Q: The target is a DUF4031 domain-containing protein from Pseudomonas.

Target sequence: MTIYVDDMKAAFGGMVMCHMISDSEEELHQMADKLGISRSHHQAPPKHHSHYDIAQSKRALAIKLGAVQISQKALACMCMHRKQFARLGSPEEAVRWRMGNEAADEMTRGQTPDLFG

Starting binder: QSKVLKNHDVELIDELASLIISSLIKPYGKNKKKIKKEIKKVIKRNYPKISVKDLEEVAEMIWDKHINQ

The predicted pose of the binder on its target:
Amino acid sequence: MTIYVDDMKAAFGGMVMCHMISDSEEELHQMADKLGISRSHHQAPPKHHSHYDIAQSKRALAIKLGAVQISQKALACMCMHRKQFARLGSPEEAVRWRMGNEAADEMTRGQTPDLFG
Amino acid sequence: QSKVLKNHDVELIDELASLIISSLIKPYGKNKKKIKKEIKKVIKRNYPKISVKDLEEVAEMIWDKHINQ
């Protein structure tokens, strides 16, 4: 599974947007097509920044279709990781690489892992 | 000697802000006050313990780097 969405970015005039990324540009655009989102919402064509800005309702649909929820900070780490290593890596890998073990471990606990259920 | 550079990963904060900057320019143009306000909201959400002074300094640095070209 290669589609990730962050949890939220700042509201602008009542519009709440988030980011959608993938290591596969083809899969990223295919997901956008499934969500009914035009290419005009695709930002930063250079690969390390490649993402869509999506509305909250589209985020919810993406998650239903299999997108993985991550934090804004994790998404930023993954984009930086792609800049240096040419791939996003997993959210945990990117956070551990950029912010260290404690941050990565805290992120894993915050995702409410399957250990409870 | 900048304390904000020593206390915070400014490069990561810059990446957080850069991901939203193009979205801010469309509705606000290059309105410094509005854009910095939104940048600060994103930073504060991700770094809730950041001091008001450091938040202002980092937001100004990001504005200067990405928008006030």

A: All structures and binding outcomes here are computed, not measured.

Q: The first mutant changes aspartate 9 to tyrosine and leucine 19 to serine in the binder's first helix. Asp9 forms a salt bridge with the target's Arg98, and Leu19 lies against its His19, His51, Leu75 and Ala76. Is the pair deleterious to binding?

A: Yes, severely so in the prediction, which finds no reliable binding pose. Serine probably leaves Leu19's pocket unfilled, though the lost salt bridge may also matter.

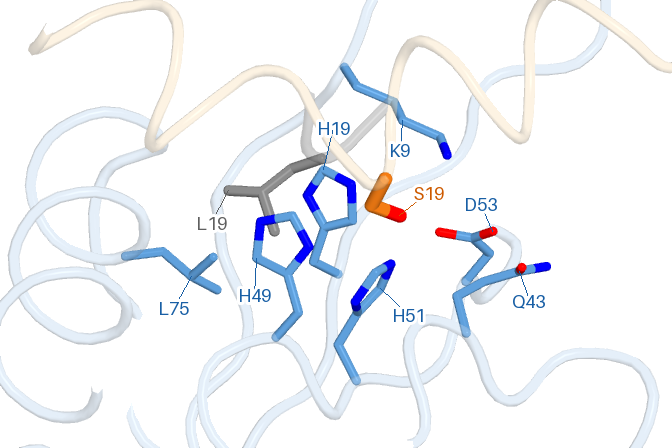
Leucine 19 to serine, overlaid on the earlier pose near the target's His19, His51 and Leu75, with the old side chain gray, the new orange and target residues blue. Each close-up shows one of several predicted models, with close polar atoms joined by dashes; the text goes by what most predictions agree on, which may be fewer bonds.

Q: First-helix Glu15 hydrogen-bonds to the target's His49 and rests on its Ala76 and Met80; second-helix Arg45 bonds to the target's Met8 backbone. Explain what glutamate 15 to glycine with arginine 45 to asparagine does.

A: It greatly impairs predicted binding. Gly15 only grazes the target, and Asn45 bonds to the target's Gln72 instead. Glycine removes contacts and may loosen the helix, but either edit could be responsible.

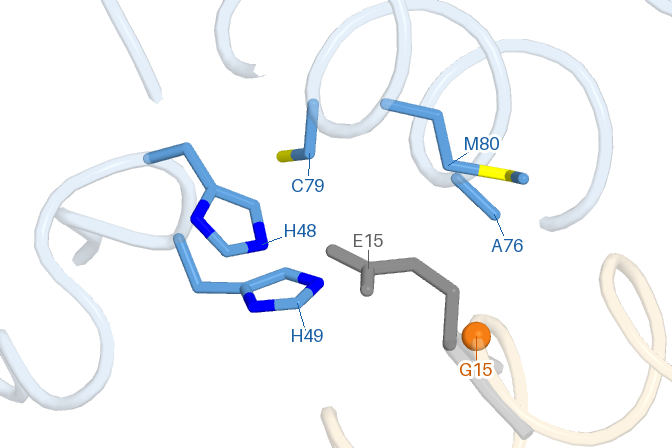
Glutamate 15 to glycine, near the target's His49, Ala76 and Met80.

Q: Say whether glutamate 15 to aspartate alone, at that same His49 contact, hurts or helps.

A: It hurts in the model. Asp15 keeps only the target's Met80. The charge is unchanged, so the shorter reach is the likely cause.

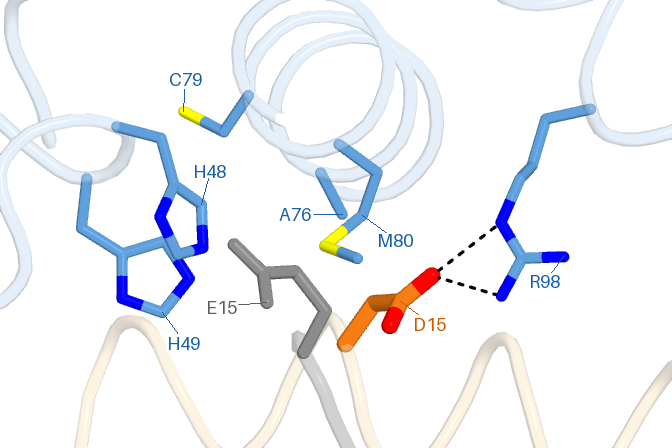
Glutamate 15 to aspartate, near the target's His49 and Met80.

Q: The binder's His8, in the first helix, makes no stable contact. Does binding survive histidine 8 to lysine intact?

A: No, it is predicted to weaken. Lys8 lies against the target's Arg98, while the binder's Asp9 loses its salt bridge there and its Asn46 and Tyr47 lose contacts elsewhere. The added positive charge may unsettle this arrangement.

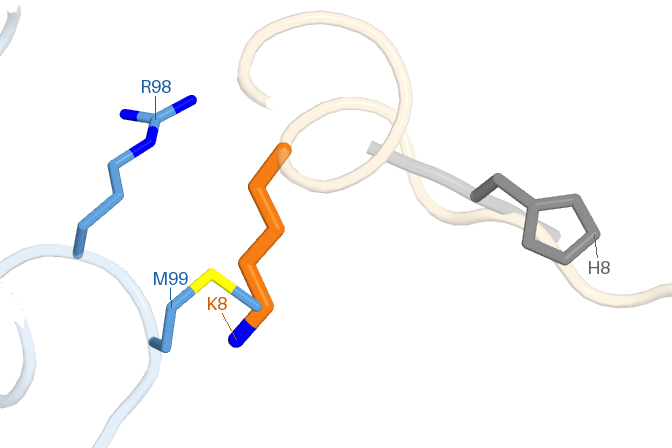
Histidine 8 to lysine, with the old binder overlaid on the new pose, near the target's Arg98 and Met99.

Q: In the first helix, Leu16 touches the target's Gln72 and Ala76, while Pro27 has no lasting partner. Is leucine 16 to methionine with proline 27 to alanine deleterious?

A: No, it is predicted to be advantageous and becomes the incumbent, the best design so far. Met16 meets the target's Gln72 and Lys73, and Ala27 its Phe12. Removing proline may regularize the helix, and flexible methionine may fit better; their shares are unknown. The Asp9 salt bridge disappears, so it seems dispensable.

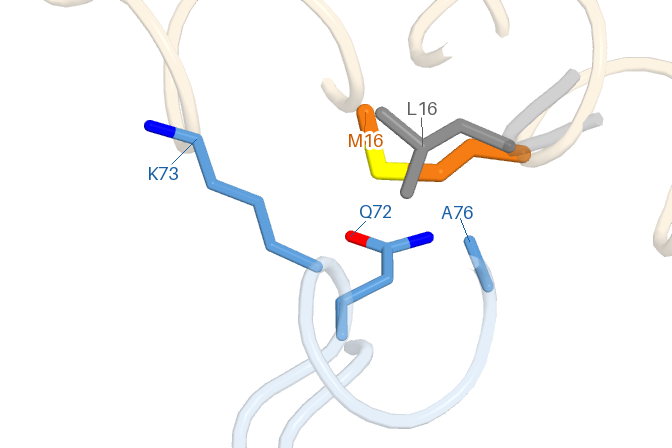
Leucine 16 to methionine, near the target's Gln72, Lys73 and Ala76.

Q: First-helix Ile20 now sits against the target's Met8 and Phe12. Explain what isoleucine 20 to methionine does.

A: It enhances predicted binding and is carried forward. The partners stay the same, so the contact pattern does not explain the gain. An unbranched chain may suit both the helix and this hydrophobic patch.

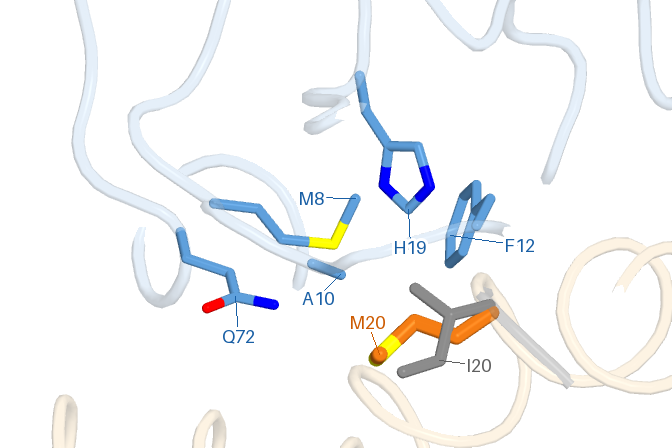
Isoleucine 20 to methionine, near the target's Met8 and Phe12.

Q: First-helix Tyr28 hydrogen-bonds to the backbone of the target's Ala11 and Gly13, and second-helix Glu38 to that of Ala11. Say whether tyrosine 28 to leucine with glutamate 38 to tryptophan hurts or helps.

A: It hurts badly in the model. Leu28 loses contact, Trp38 lands on the target's Phe12 and Met15, and the binder shifts, pulling Met20 off its patch. Hydrophobic bulk apparently cannot replace those backbone bonds.

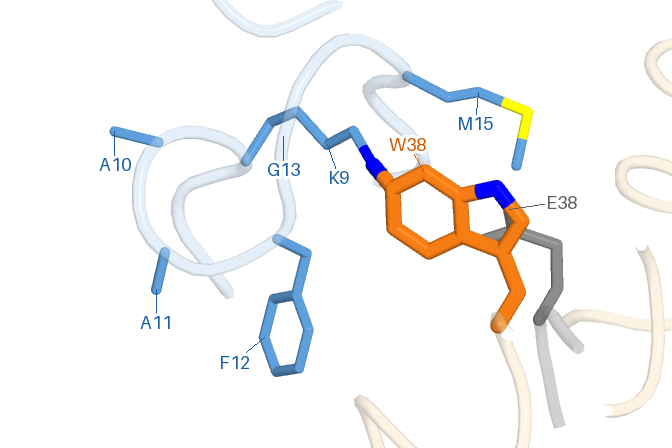
Glutamate 38 to tryptophan, near the target's Ala11, Phe12 and Met15.

Q: Second-helix Asn46 hydrogen-bonds to the target's Gln72 and, through backbone, Lys73; Lys49 in the following loop brushes the target's Gly117. Does binding survive asparagine 46 to leucine with lysine 49 to glutamine?

A: No, predicted binding falls sharply. Leu46 still touches Lys73 but without the hydrogen bonds, and Gln49 has no partner. The lost amide is the likelier cause, though it is not isolated.

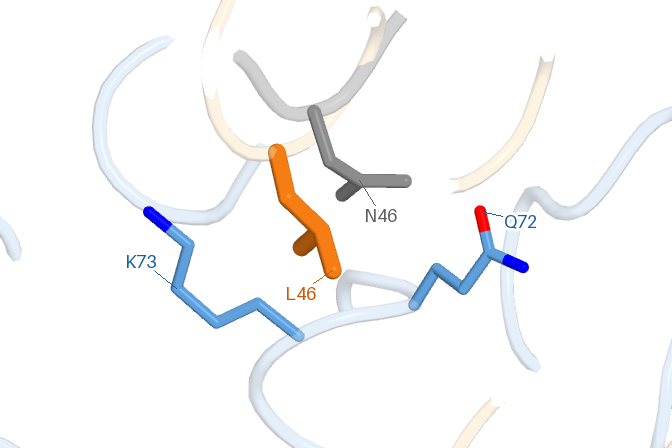
Asparagine 46 to leucine, near the target's Gln72 and Lys73.

Q: The binder's Leu19 now touches the target's His49 and Cys79, and its loop residue Tyr47 the target's Lys73. Is leucine 19 to tyrosine with tyrosine 47 to valine deleterious?

A: Yes, strongly, by prediction. Tyr19 adds the target's His19, His51 and Leu75, but Val47 and the binder's Leu12 both lose Lys73. The ring may crowd its pocket, or the loss around Lys73 may dominate.

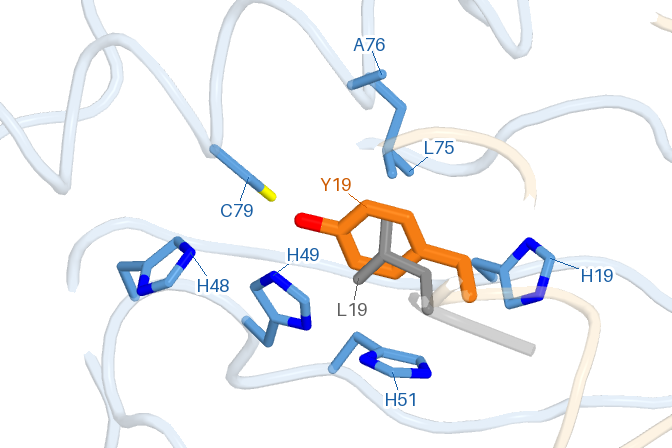
Leucine 19 to tyrosine, near the target's His19, His49, His51 and Cys79.

Q: The binder's His8 now grazes the target's Arg98, and second-helix Val42 the target's Met8 and Gln72. Explain what histidine 8 to lysine with valine 42 to methionine does.

A: It enhances computed binding, giving a new incumbent. Lys8 bonds to Arg98's backbone and rests on the target's Met99, despite the nearby like charge; Met42 only skims Gln72. Lysine alone hurt earlier, so the difference may come from Met42 or the changed background.

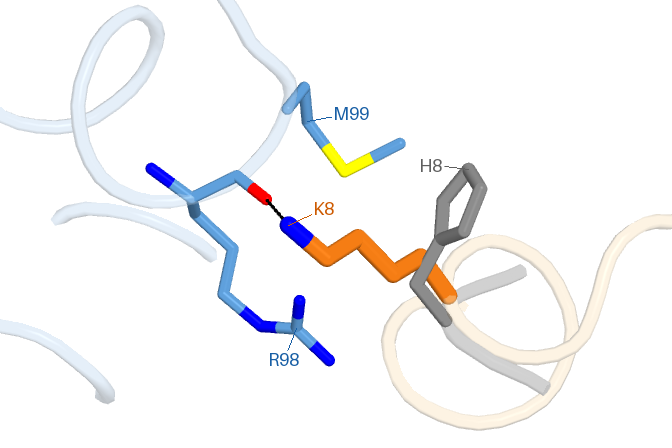
Histidine 8 to lysine, near the target's Arg98 and Met99.

Q: Glu60 and Asp64, in the binder's third helix, have no stable target contacts. Say whether glutamate 60 to aspartate with aspartate 64 to asparagine hurts or helps.

A: Neither, in the prediction, and the incumbent stays. Both remain away from the target, presumably why they matter little.

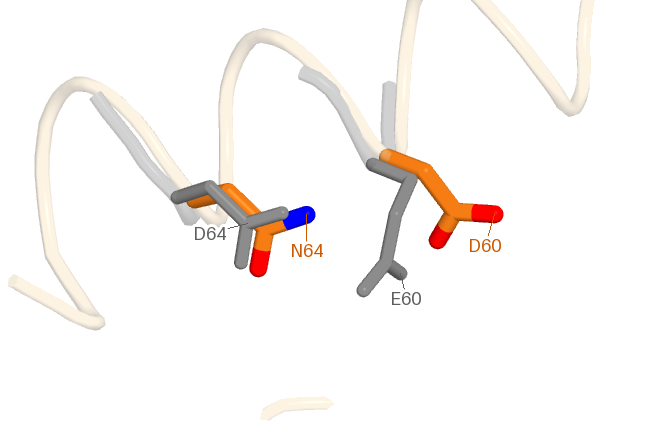
Glutamate 60 to aspartate and aspartate 64 to asparagine, with no target residue close enough to draw.

Q: First-helix Leu12 nestles among the target's Lys73, Ala76, Cys77 and Met99, and Glu38 holds the target's Ala11 backbone. Does binding survive leucine 12 to glutamine with glutamate 38 to tryptophan?

A: No, it is predicted to weaken greatly. Gln12 bonds to Lys73's backbone but leaves Ala76 and Cys77, and the binder's Lys8 loses its contacts. Trp38 covers the target's Ala10 and Ala11 without the hydrogen bond. Each edit plausibly brings the wrong polarity to its site.

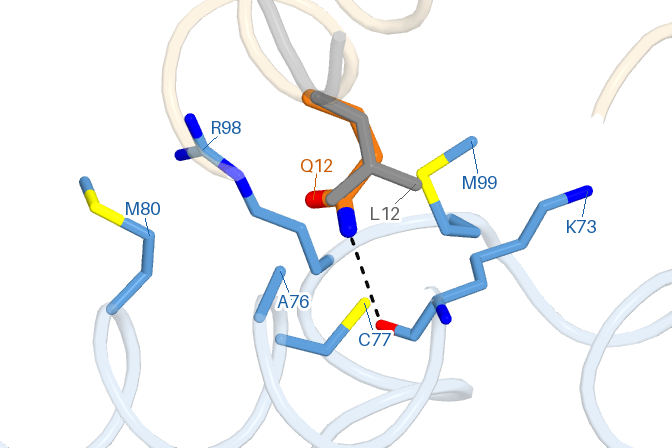
Leucine 12 to glutamine, near the target's Lys73, Ala76, Cys77 and Met99.

Q: First-helix Ser23 touches the target's Phe12 and hydrogen-bonds to its Gln43 and Asp53. Is serine 23 to glycine deleterious?

A: No, it is predicted to be neutral, and is not kept. Gly23 hardly reaches those partners, but the binder's Leu19 and Lys26 gain backbone-mediated bonds to the target's His51 and Ser40, which may compensate.

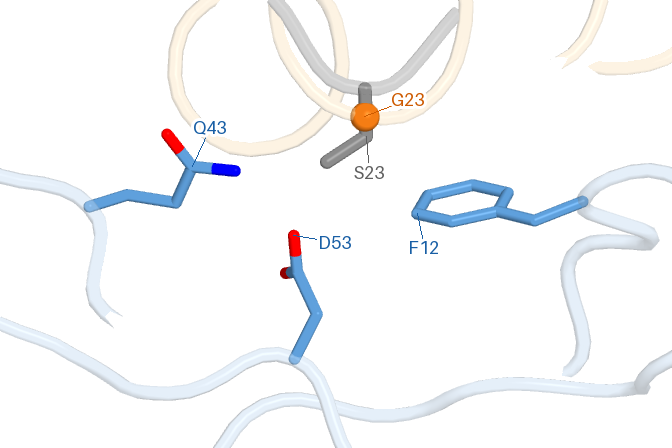
Serine 23 to glycine, near the target's Phe12, Gln43 and Asp53.

Q: Explain what glutamate 15 to aspartate and serine 23 to glycine do together, given Glu15's bond to the target's His49 and Ser23's to its Gln43 and Asp53.

A: They leave predicted binding about unchanged, so the incumbent stands. Asp15 loses His49 but takes over the binder's Glu11 salt bridge with the target's Arg98, and the bonds seen with Gly23 return. That rearrangement may explain why aspartate is tolerated here but not earlier.

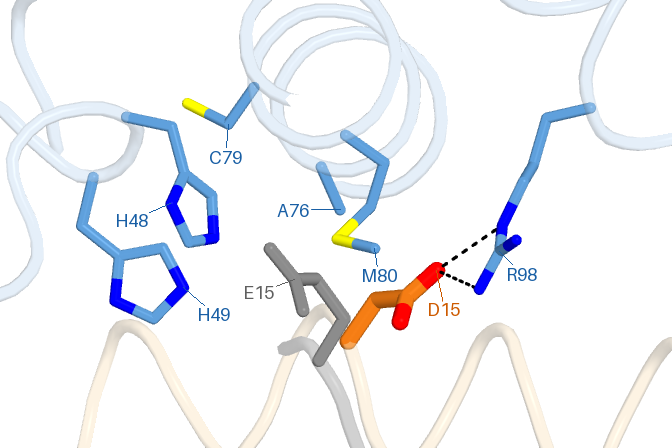
Glutamate 15 to aspartate, near the target's His49, Met80 and Arg98.

Q: The binder's Ala27 rests on the target's Phe12, and its Tyr47 on the target's Lys73. Say whether alanine 27 to methionine with tyrosine 47 to methionine hurts or helps.

A: It hurts greatly in the model. Met27 meets the target's Met15 instead, and Met47, like valine before, loses Lys73. Position 27 may lack room, or 47 may need its ring.

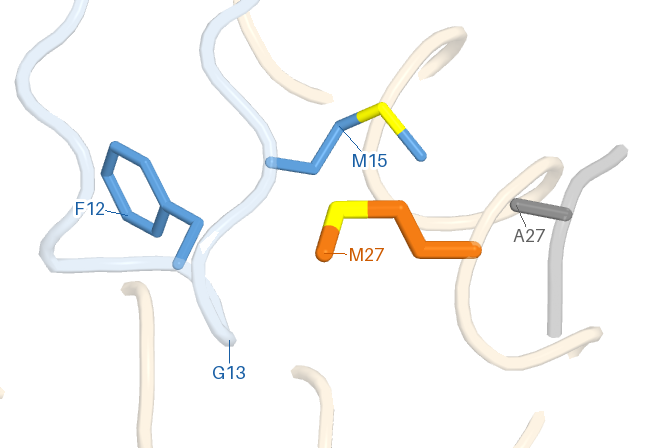
Alanine 27 to methionine, near the target's Phe12 and Met15.

Q: With Glu15 bonded to the target's His49 and Ala27 on its Phe12, does binding survive glutamate 15 to histidine with alanine 27 to isoleucine?

A: No, the predicted loss is large. His15 keeps only the target's Met80. Ile27 still touches Phe12, but neighboring Tyr28 loses its bond to the target's Ala11. Either the lost acid or the added bulk could be responsible.

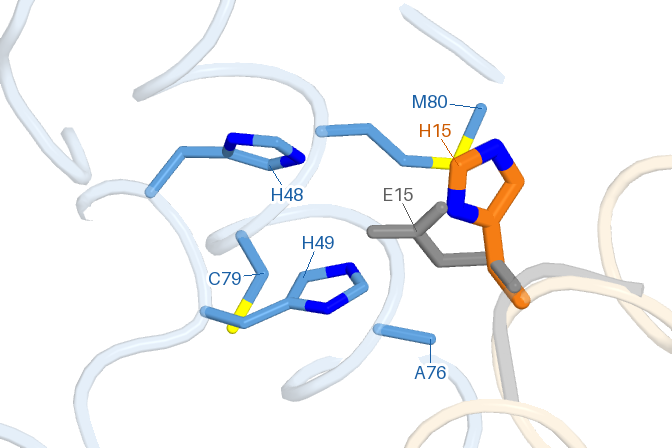
Glutamate 15 to histidine, near the target's His49, Ala76 and Met80.

Q: Glu38 bonds to and lies against the target's Ala11; the binder's loop residue Pro48 has no stable partner. Is glutamate 38 to glutamine with proline 48 to asparagine deleterious?

A: Yes, heavily, by prediction. Gln38 keeps the hydrogen bond with less packing, and Asn48 gains nothing, which hardly explains so large a drop. The charge may matter, or proline may brace the loop carrying Tyr47.

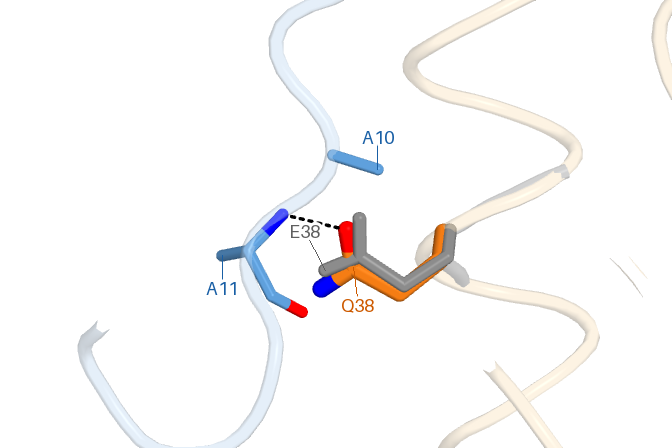
Glutamate 38 to glutamine, near the target's Ala10 and Ala11.

Q: The binder's Met16 touches the target's Gln72 and Lys73, and its Leu19 the target's His49, Ala76 and Cys79. Explain what methionine 16 to histidine with leucine 19 to asparagine does.

A: It severely impairs predicted binding, and no trustworthy pose emerges. Polar side chains probably disrupt the hydrophobic center of the interface.

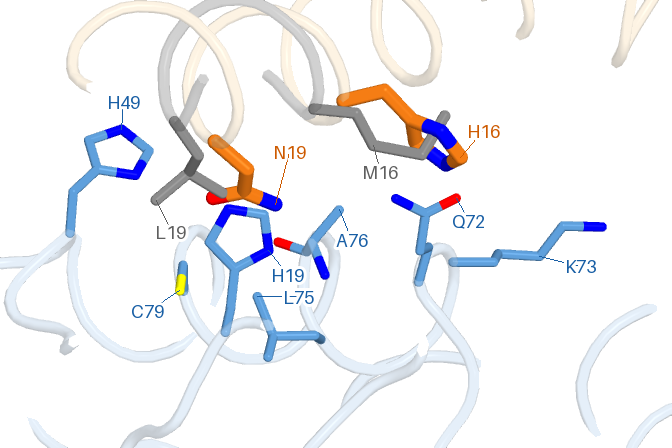
Methionine 16 to histidine and leucine 19 to asparagine, near the target's His49, Gln72, Lys73 and Cys79.

Q: The binder's third-helix Lys53 makes no lasting contact. Say whether lysine 53 to serine hurts or helps.

A: Neither, in the model, and it is not kept. Ser53 also lies outside the interface, which likely explains the indifference.

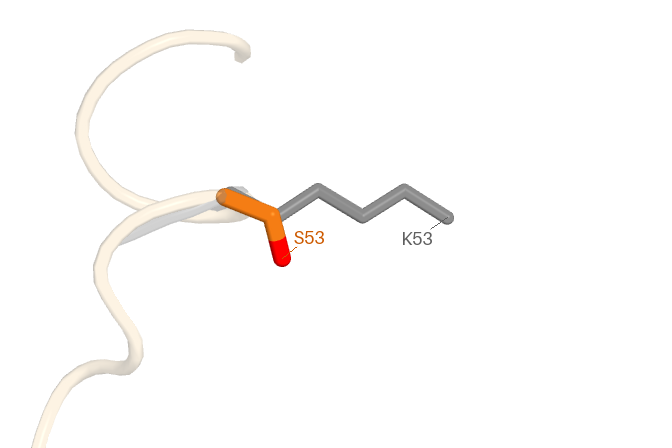
Lysine 53 to serine, with no target residue close enough to draw.

Q: Which design is best overall?

A: The incumbent carrying Lys8, Met16, Met20, Ala27 and Met42. It is predicted to bind far better than the start, with a confidently modelled interface.

Final binder: QSKVLKNKDVELIDEMASLMISSLIKAYGKNKKKIKKEIKKMIKRNYPKISVKDLEEVAEMIWDKHINQ

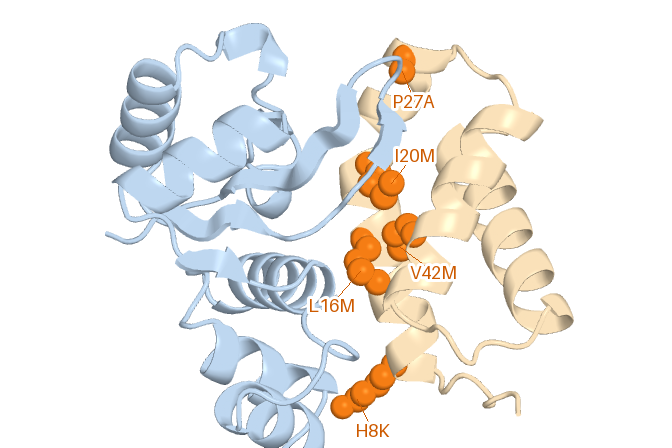
The final complex, with the target pale blue, the binder pale orange and side chains that differ from the start as orange spheres.

Q: What does this target want from a binder?

A: The predictions favor a hydrophobic face on the first helix: Leu12, Met16 and Leu19 along the target's Gln72 to Cys79 stretch, with Met20 and a small Ala27 against its Phe12. Met20 is the only gain traced to a single edit.

Around that face, they favor Glu15 reaching the target's His49, Tyr28 and Glu38 bonding to the backbone around its Ala11, and Asn46 and Tyr47 holding its Gln72 and Lys73. Lys8 and Asp15 depend on context, while Ser23 and the tested third-helix positions tolerate the edits tried.

They disfavor polar residues at binder positions 12, 16 and 19, bulk at 27 or 38, and losing the amide at 46 or the ring at 47, though each of these warnings comes from paired edits.